The binder covers a surface where a helix lies beside a few strands and their connecting loops, with exposed aromatic and aliphatic side chains bordered by acidic ones. This surface belongs to a bacterial HicB family antitoxin from a type II toxin-antitoxin system, and the binder is a nanobody. Every structure and binding effect described here is computed, and none is measured.

Target sequence: MKRFLVIIEQGKDNFSAYAPDLPGCVATGATYDDTLATMYEAIEFHLEAMIEDGEEIPSSPFSMTAYLAVPEPALRKAA

Starting nanobody: QVQLVETGGGLVQAGGSLRLSCVASGGTSSILDIGWFRQAPGKERDFVAGIYIGLDKTYYQDSVKGRFTISRDNAKNTVYLQMNSLKPEDTAVYYCKAFYLISSGRPRFGYVWGRGTLVTVSS

Residues are numbered sequentially along each chain, without an antibody numbering scheme. At the outset, the nanobody's CDR2 lies across target E9, S16 and Y18 and reaches the loop holding P23, G24 and V26, which CDR1 also touches. CDR3 meets the target helix around F45. Each candidate is built from and compared with the best design so far, called the reference. Changed residues always belong to the binder, and the partners named for them to the target.

The first candidate combines L55V in CDR2 with F99H and F109Y in CDR3. L55 rests on target E9, S16 and Y18, F99 on V26 and F45, and F109 on E41, A42 and F45. The candidate comes out far behind in the prediction, with no reliable placement on the target. Added polarity in both rings may suit the surface around target F45 poorly, though the shorter valine could also matter.

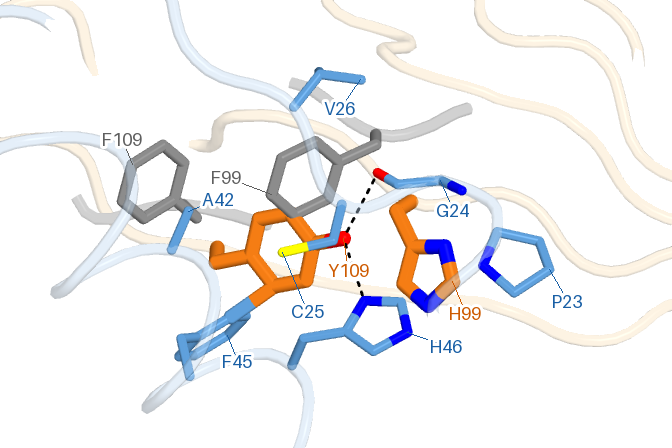
F109Y and F99H near target V26, A42 and F45, with old side chains gray, new ones orange and target residues blue. Dashes in these pictures mark polar contacts in a single prediction; the text counts only contacts that most of the models share.

Next, L55V is paired with G110S, at a CDR3 glycine that only grazes target F45. Computed binding goes down. V55 keeps just a marginal contact with S16, while S110 grazes F45 as before. The likely cost is that valine lacks leucine's reach across the strands, although serine may also constrain the loop.

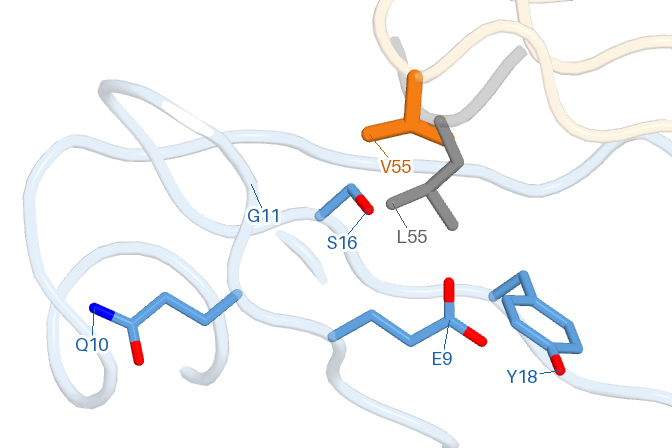
L55V beside target E9, S16 and Y18.

G54N, F109W and Y111F follow. G54 in CDR2 has no lasting contact, F109 lies against the target helix, and Y111 in CDR3 rests on F45 and A49 while hydrogen bonding to D53. This candidate is predicted to bind more tightly and becomes the reference. N54 hydrogen bonds to target N14 and S16 and leans on T28. W109 extends to T38, and F111 gives up the D53 bond but adds H46. An amide filling an unused polar site is a plausible gain, though the changes cannot be credited separately.

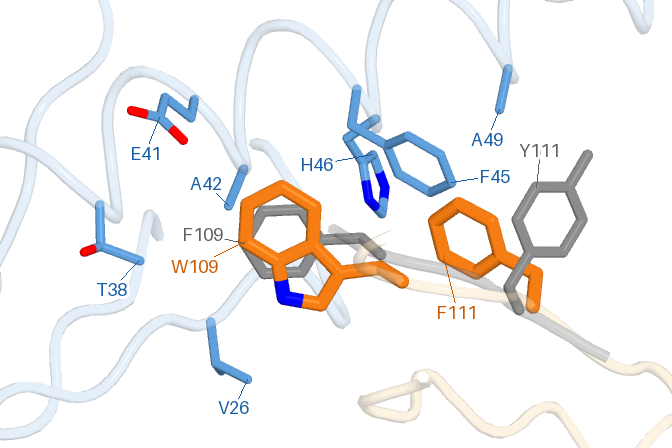
F109W and Y111F among target T38, E41, A42, F45, H46 and A49.

Another candidate carries L32F, G110L and F111W. L32 in CDR1 touches target V26, G110 brushes F45, and F111 covers F45, H46 and A49. The modelled interaction gets much weaker, and no dependable pose emerges. Every change adds bulk, so crowding is a reasonable guess.

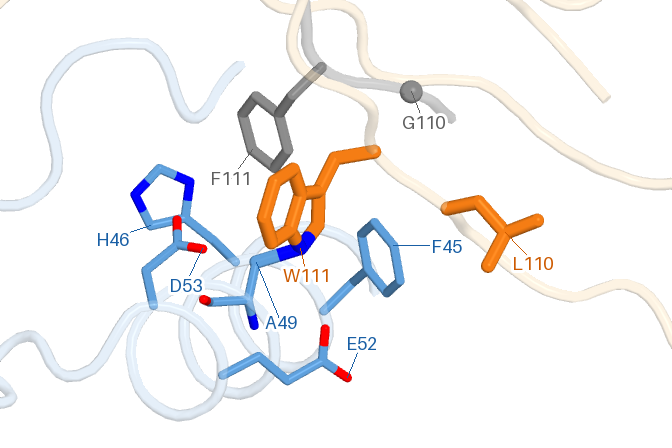
F111W and G110L near target F45, H46 and A49.

L55R, R108Y and W109L replace the leucine on the target strands, a CDR3 arginine salt bridged to E41, and the tryptophan spanning T38 to F45. Together they are expected to hurt greatly. The complex is too uncertain to interpret, but removing a charge pair and a broad ring could loosen the hold on the helix.

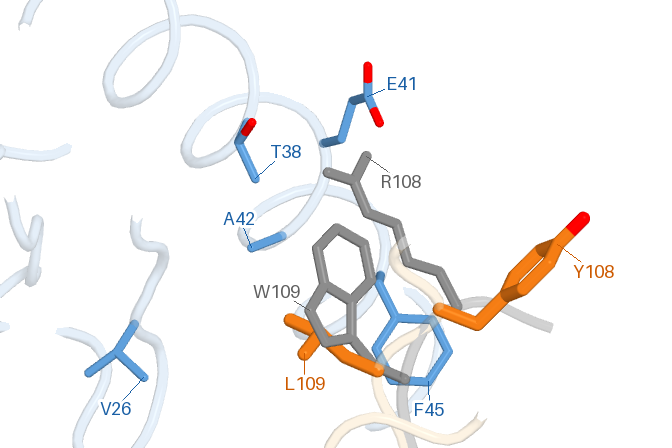
W109L and R108Y, overlaid on the reference pose, near target E41 and F45.

N54Q and Y59W both fall in CDR2. N54 bonds to target N14 and S16, and Y59 sits on P23 while hydrogen bonding to the backbone of G24. Predicted binding drops sharply, leaving no trustworthy pose. Glutamine holds its amide farther out and tryptophan lacks the hydroxyl, so either could upset the hydrogen bond geometry.

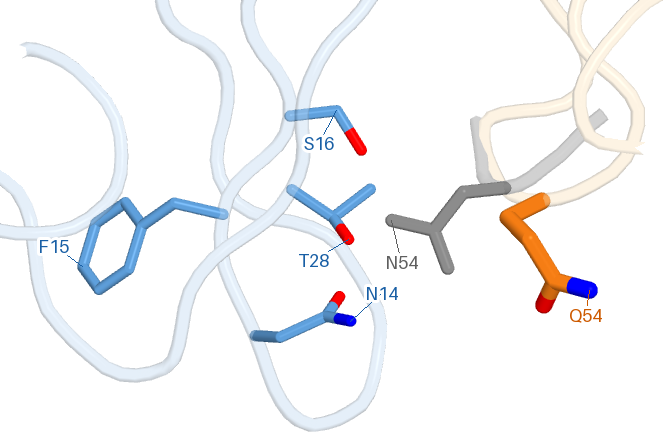
N54Q, overlaid on the reference pose, beside target N14, S16 and T28.

The pair D33T and K57Q alters a CDR1 aspartate lying against target G24 and V26, and a CDR2 lysine that rests on Y18 and forms a salt bridge with E9. The prediction puts it well behind, without settling on an arrangement. Neutral glutamine cannot replace the charge pairing, which may explain part of the loss.

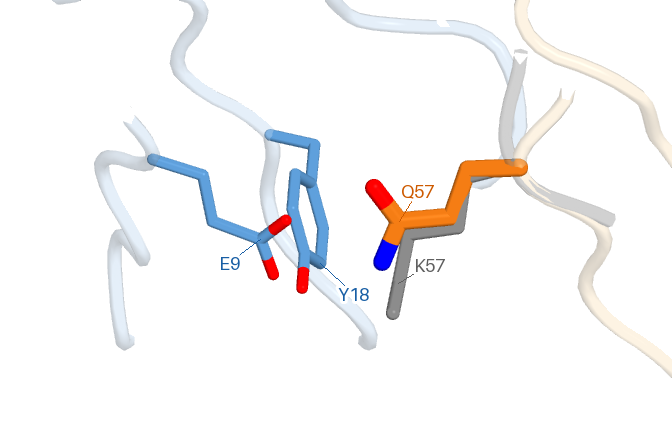
K57Q, overlaid on the reference pose, with target E9 and Y18.

W109F and F111R act along the target helix, where W109 covers T38, E41, A42 and F45, and F111 covers F45, H46 and A49. Computed binding goes up, and this becomes the reference, with N54 retained. F109 regains its original contacts, while R111 lies over A49 and forms salt bridges with E52 and D53. Elsewhere, binder F99 gains G24 and A42, K57 now hydrogen bonds to Y18, and R108 loses its bridge to E41. Arginine probably suits this site because its chain can cross a small nonpolar residue and deliver a positive charge to the acidic end of the helix.

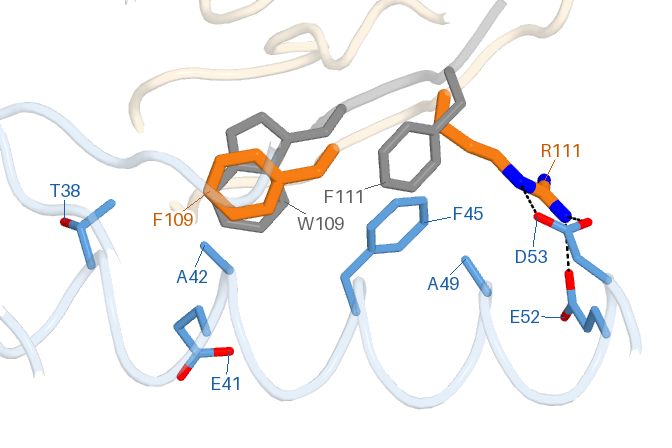
W109F and F111R along target E41, F45, A49, E52 and D53.

Y52L, P107G and R111N change a CDR2 tyrosine on target Y18 and V26, a CDR3 proline on T38, and the arginine paired with E52 and D53. The result is predicted to bind far more weakly. L52 keeps both partners, but G107 only skims E41, and N111 skims F45 and A49. Binder W113 also loses a hydrogen bond to D53. Lost charge pairing and a more flexible loop are likely contributors.

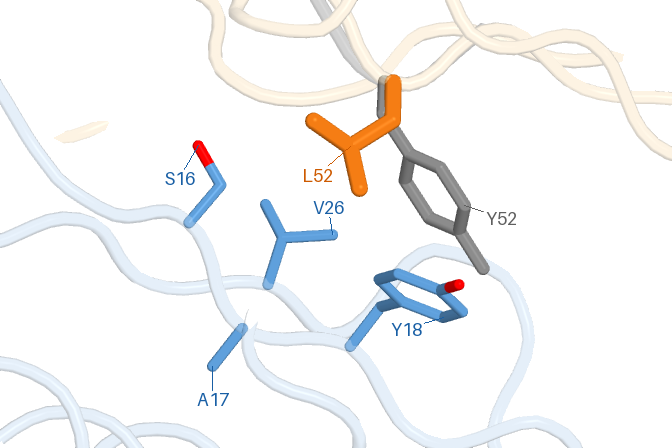
Y52L next to target Y18 and V26.

With N54I, L55N and R111S, the positions involved are those facing target N14 and S16, the E9 to Y18 strand patch, and E52 and D53. Modelled binding falls a long way. I54 and N55 make only faint contacts, and S111 rests on F45 with no salt bridge. Polar and nonpolar character have swapped places in CDR2, apparently suiting neither site, and the lost charge may add to the cost.

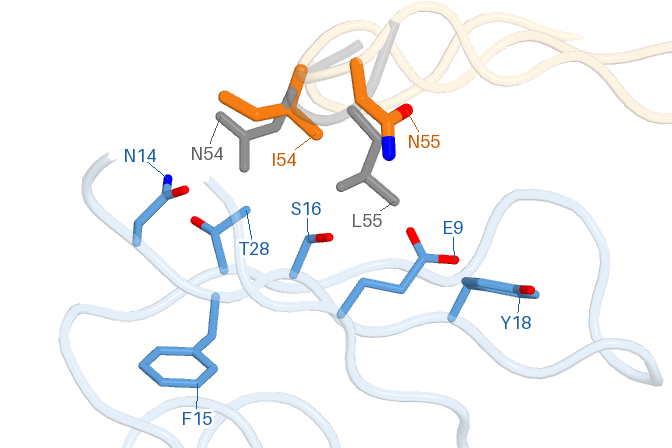
N54I and L55N facing target E9, N14, S16, Y18 and T28.

K97S and F109I involve a CDR3 lysine at the fringe of target H46 and the ring on E41, A42 and F45. This pair is expected to hurt substantially and yields no credible pose. Branched isoleucine may fit the helix less well than a flat ring, though K97 could matter for the loop's shape.

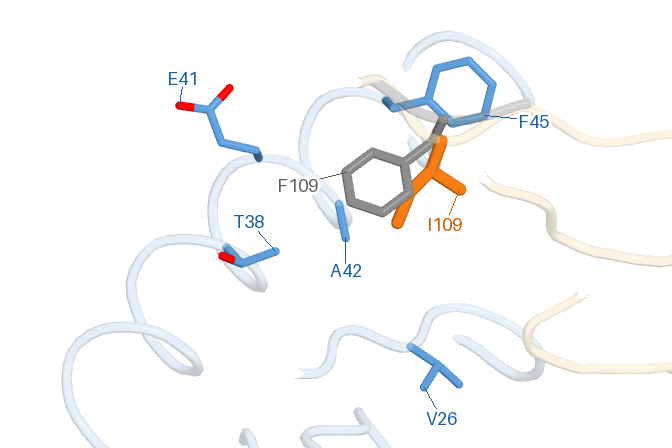
F109I, overlaid on the reference pose, near target E41, A42 and F45.

G110F and R111Y put rings in place of the glycine beside target F45 and the arginine reaching E52 and D53. The candidate lands far behind in the prediction. F110 still hardly meets F45, while Y111 rests on F45, H46 and A49 and hydrogen bonds to H46. The salt bridges disappear, and binder F99 loses G24 and A42. Since tyrosine occupies position 111 in the starting design, a loop disturbed by F110 may share the blame.

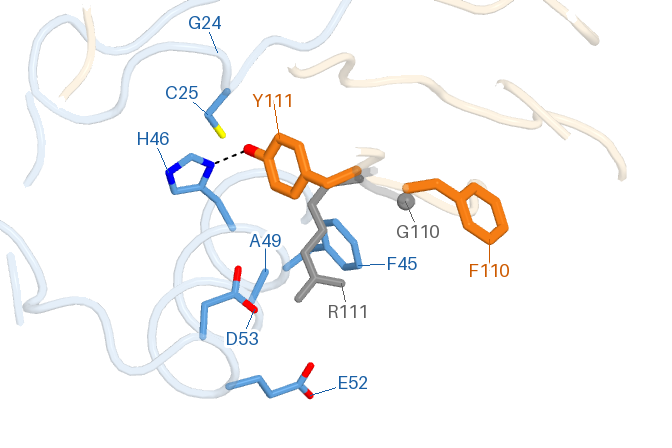
R111Y and G110F near target F45, H46, A49, E52 and D53.

N54Y and F109L exchange the amide at target N14 and S16 and the ring beside F45. The computed interaction becomes much weaker, with no convincing placement. Tyrosine may be too large for the polar site, and leucine offers the helix less surface.

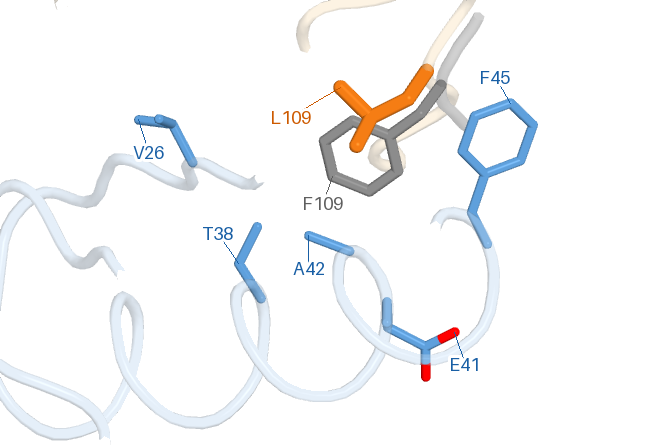
F109L, overlaid on the reference pose, by target E41, A42 and F45.

F109L also appears with Y52P and L55T, whose original residues both touch target Y18, while F109 faces the helix. Predicted binding is far lower, and the pose is unresolved. Proline could distort CDR2, and all three replacements shrink side chains that contact the target.

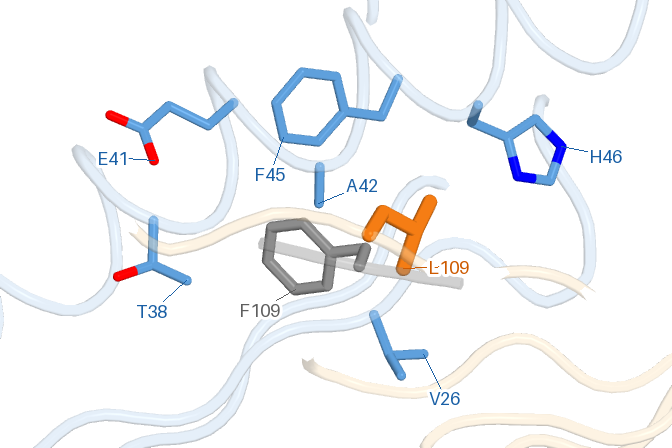
F109L near target V26, E41, A42 and F45.

L32I and R111S modify the CDR1 contact with target V26 and the charge pairing with E52 and D53. They are expected to hurt markedly, and the model finds no secure pose. Serine cannot reproduce the salt bridges, although even the conservative isoleucine may contribute.

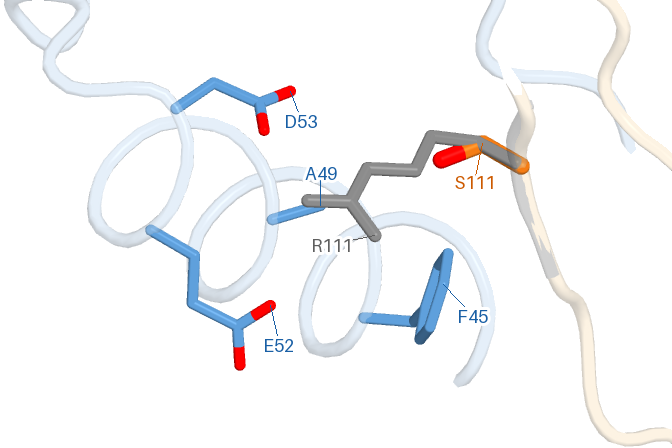
R111S, overlaid on the reference pose, near target A49, E52 and D53.

L55M and F99V replace the leucine on target E9, S16 and Y18 and the ring on G24, A42 and F45. The modelled interaction gets weaker. M55 keeps S16 and Y18 but loses E9, and V99 only just reaches G24. Valine probably leaves unfilled the space between the target's loop and helix, though the methionine's effect is not isolated.

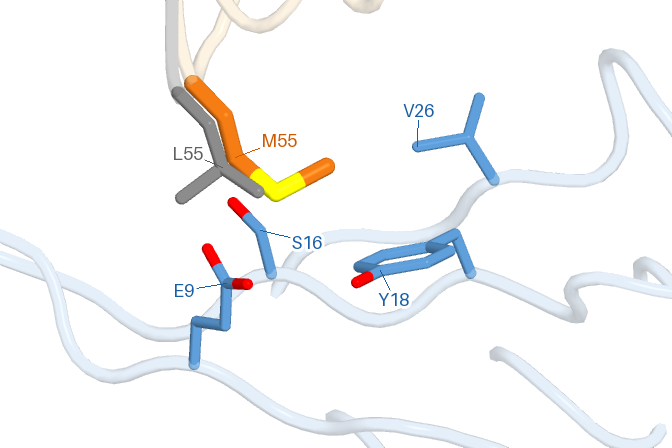
L55M against target E9, S16 and Y18.

N54T, F99H and R111V address the contacts with the target's N14 and S16, its G24, A42 and F45, and its E52 and D53. Computed binding declines steeply, and no pose can be trusted. A shorter polar group, a more polar ring and a missing charge could each be responsible.

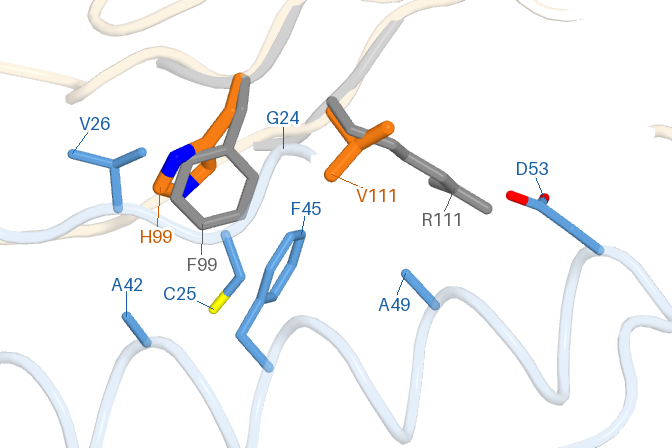
F99H and R111V, overlaid on the reference pose, near target G24, F45, A49 and D53.

D33Y and F109D change the aspartate against target G24 and V26 and the ring on the helix. This candidate is predicted to bind much more weakly and has no well-defined placement. A carboxylate at 109 would plausibly be repelled by target E41 while leaving F45 poorly covered.

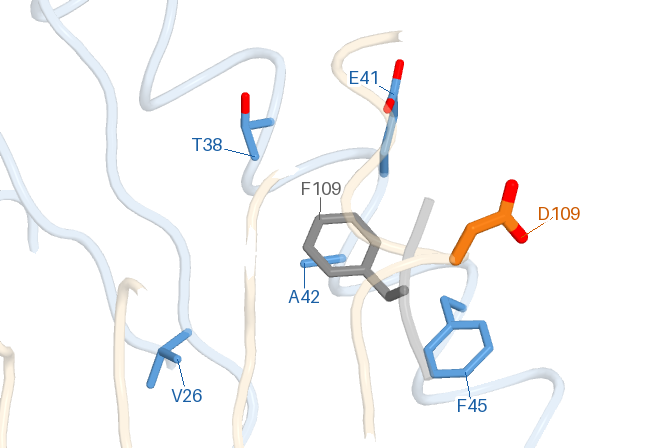
F109D near target E41, A42 and F45.

D33Y, L55K and F109V together alter the contacts with the target's G24 loop, its strands around Y18, and its helix. The prediction places them far behind, with the pose uncertain. Tyrosine may crowd the loop and valine is small for the helix site, while lysine's potential to pair with E9 does not rescue the combination.

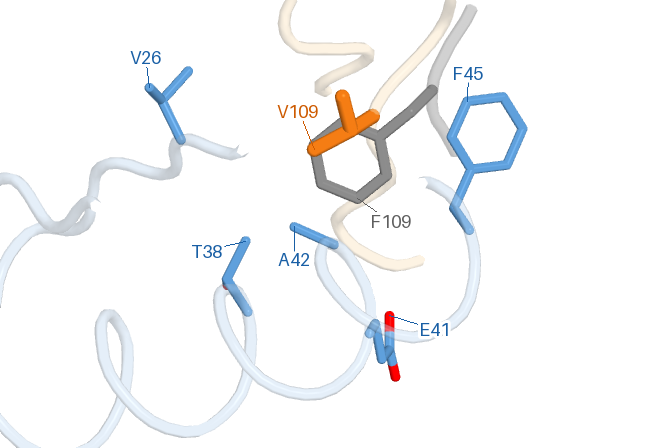
F109V near target E41, A42 and F45.

The best design overall is the reference established by W109F and F111R. It differs from the start only by G54N and Y111R, and comes out far ahead of it in the prediction, with moderate confidence in the modelled interface.

Final nanobody: QVQLVETGGGLVQAGGSLRLSCVASGGTSSILDIGWFRQAPGKERDFVAGIYINLDKTYYQDSVKGRFTISRDNAKNTVYLQMNSLKPEDTAVYYCKAFYLISSGRPRFGRVWGRGTLVTVSS

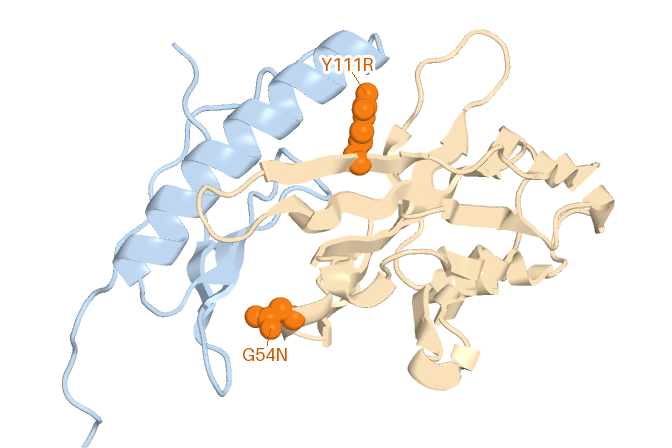
The final complex, with the target pale blue, the binder pale orange and side chains that differ from the start as orange spheres.

The predictions favor a binder with a nonpolar centre and well-matched polar edges. Phenylalanines at binder positions 99 and 109 cover the area around target A42 and F45, with tryptophan also tolerated at 109. Arginine at 111 pairs with target E52 and D53, supported by binder W113. On the strands, the favored set is asparagine at 54 for target N14 and S16, leucine at 55 for the Y18 patch, and lysine at 57 for E9. Binder L32, D33, F47, Y52 and Y59 cover the target loop from P23 to V26.

The predictions discourage aliphatic or acidic residues at 109, smaller or more polar ones at 99, replacing the glycine at 110, and giving up the positive charge at 57 or 111. Because every candidate carries several changes, these preferences are inferences from combinations.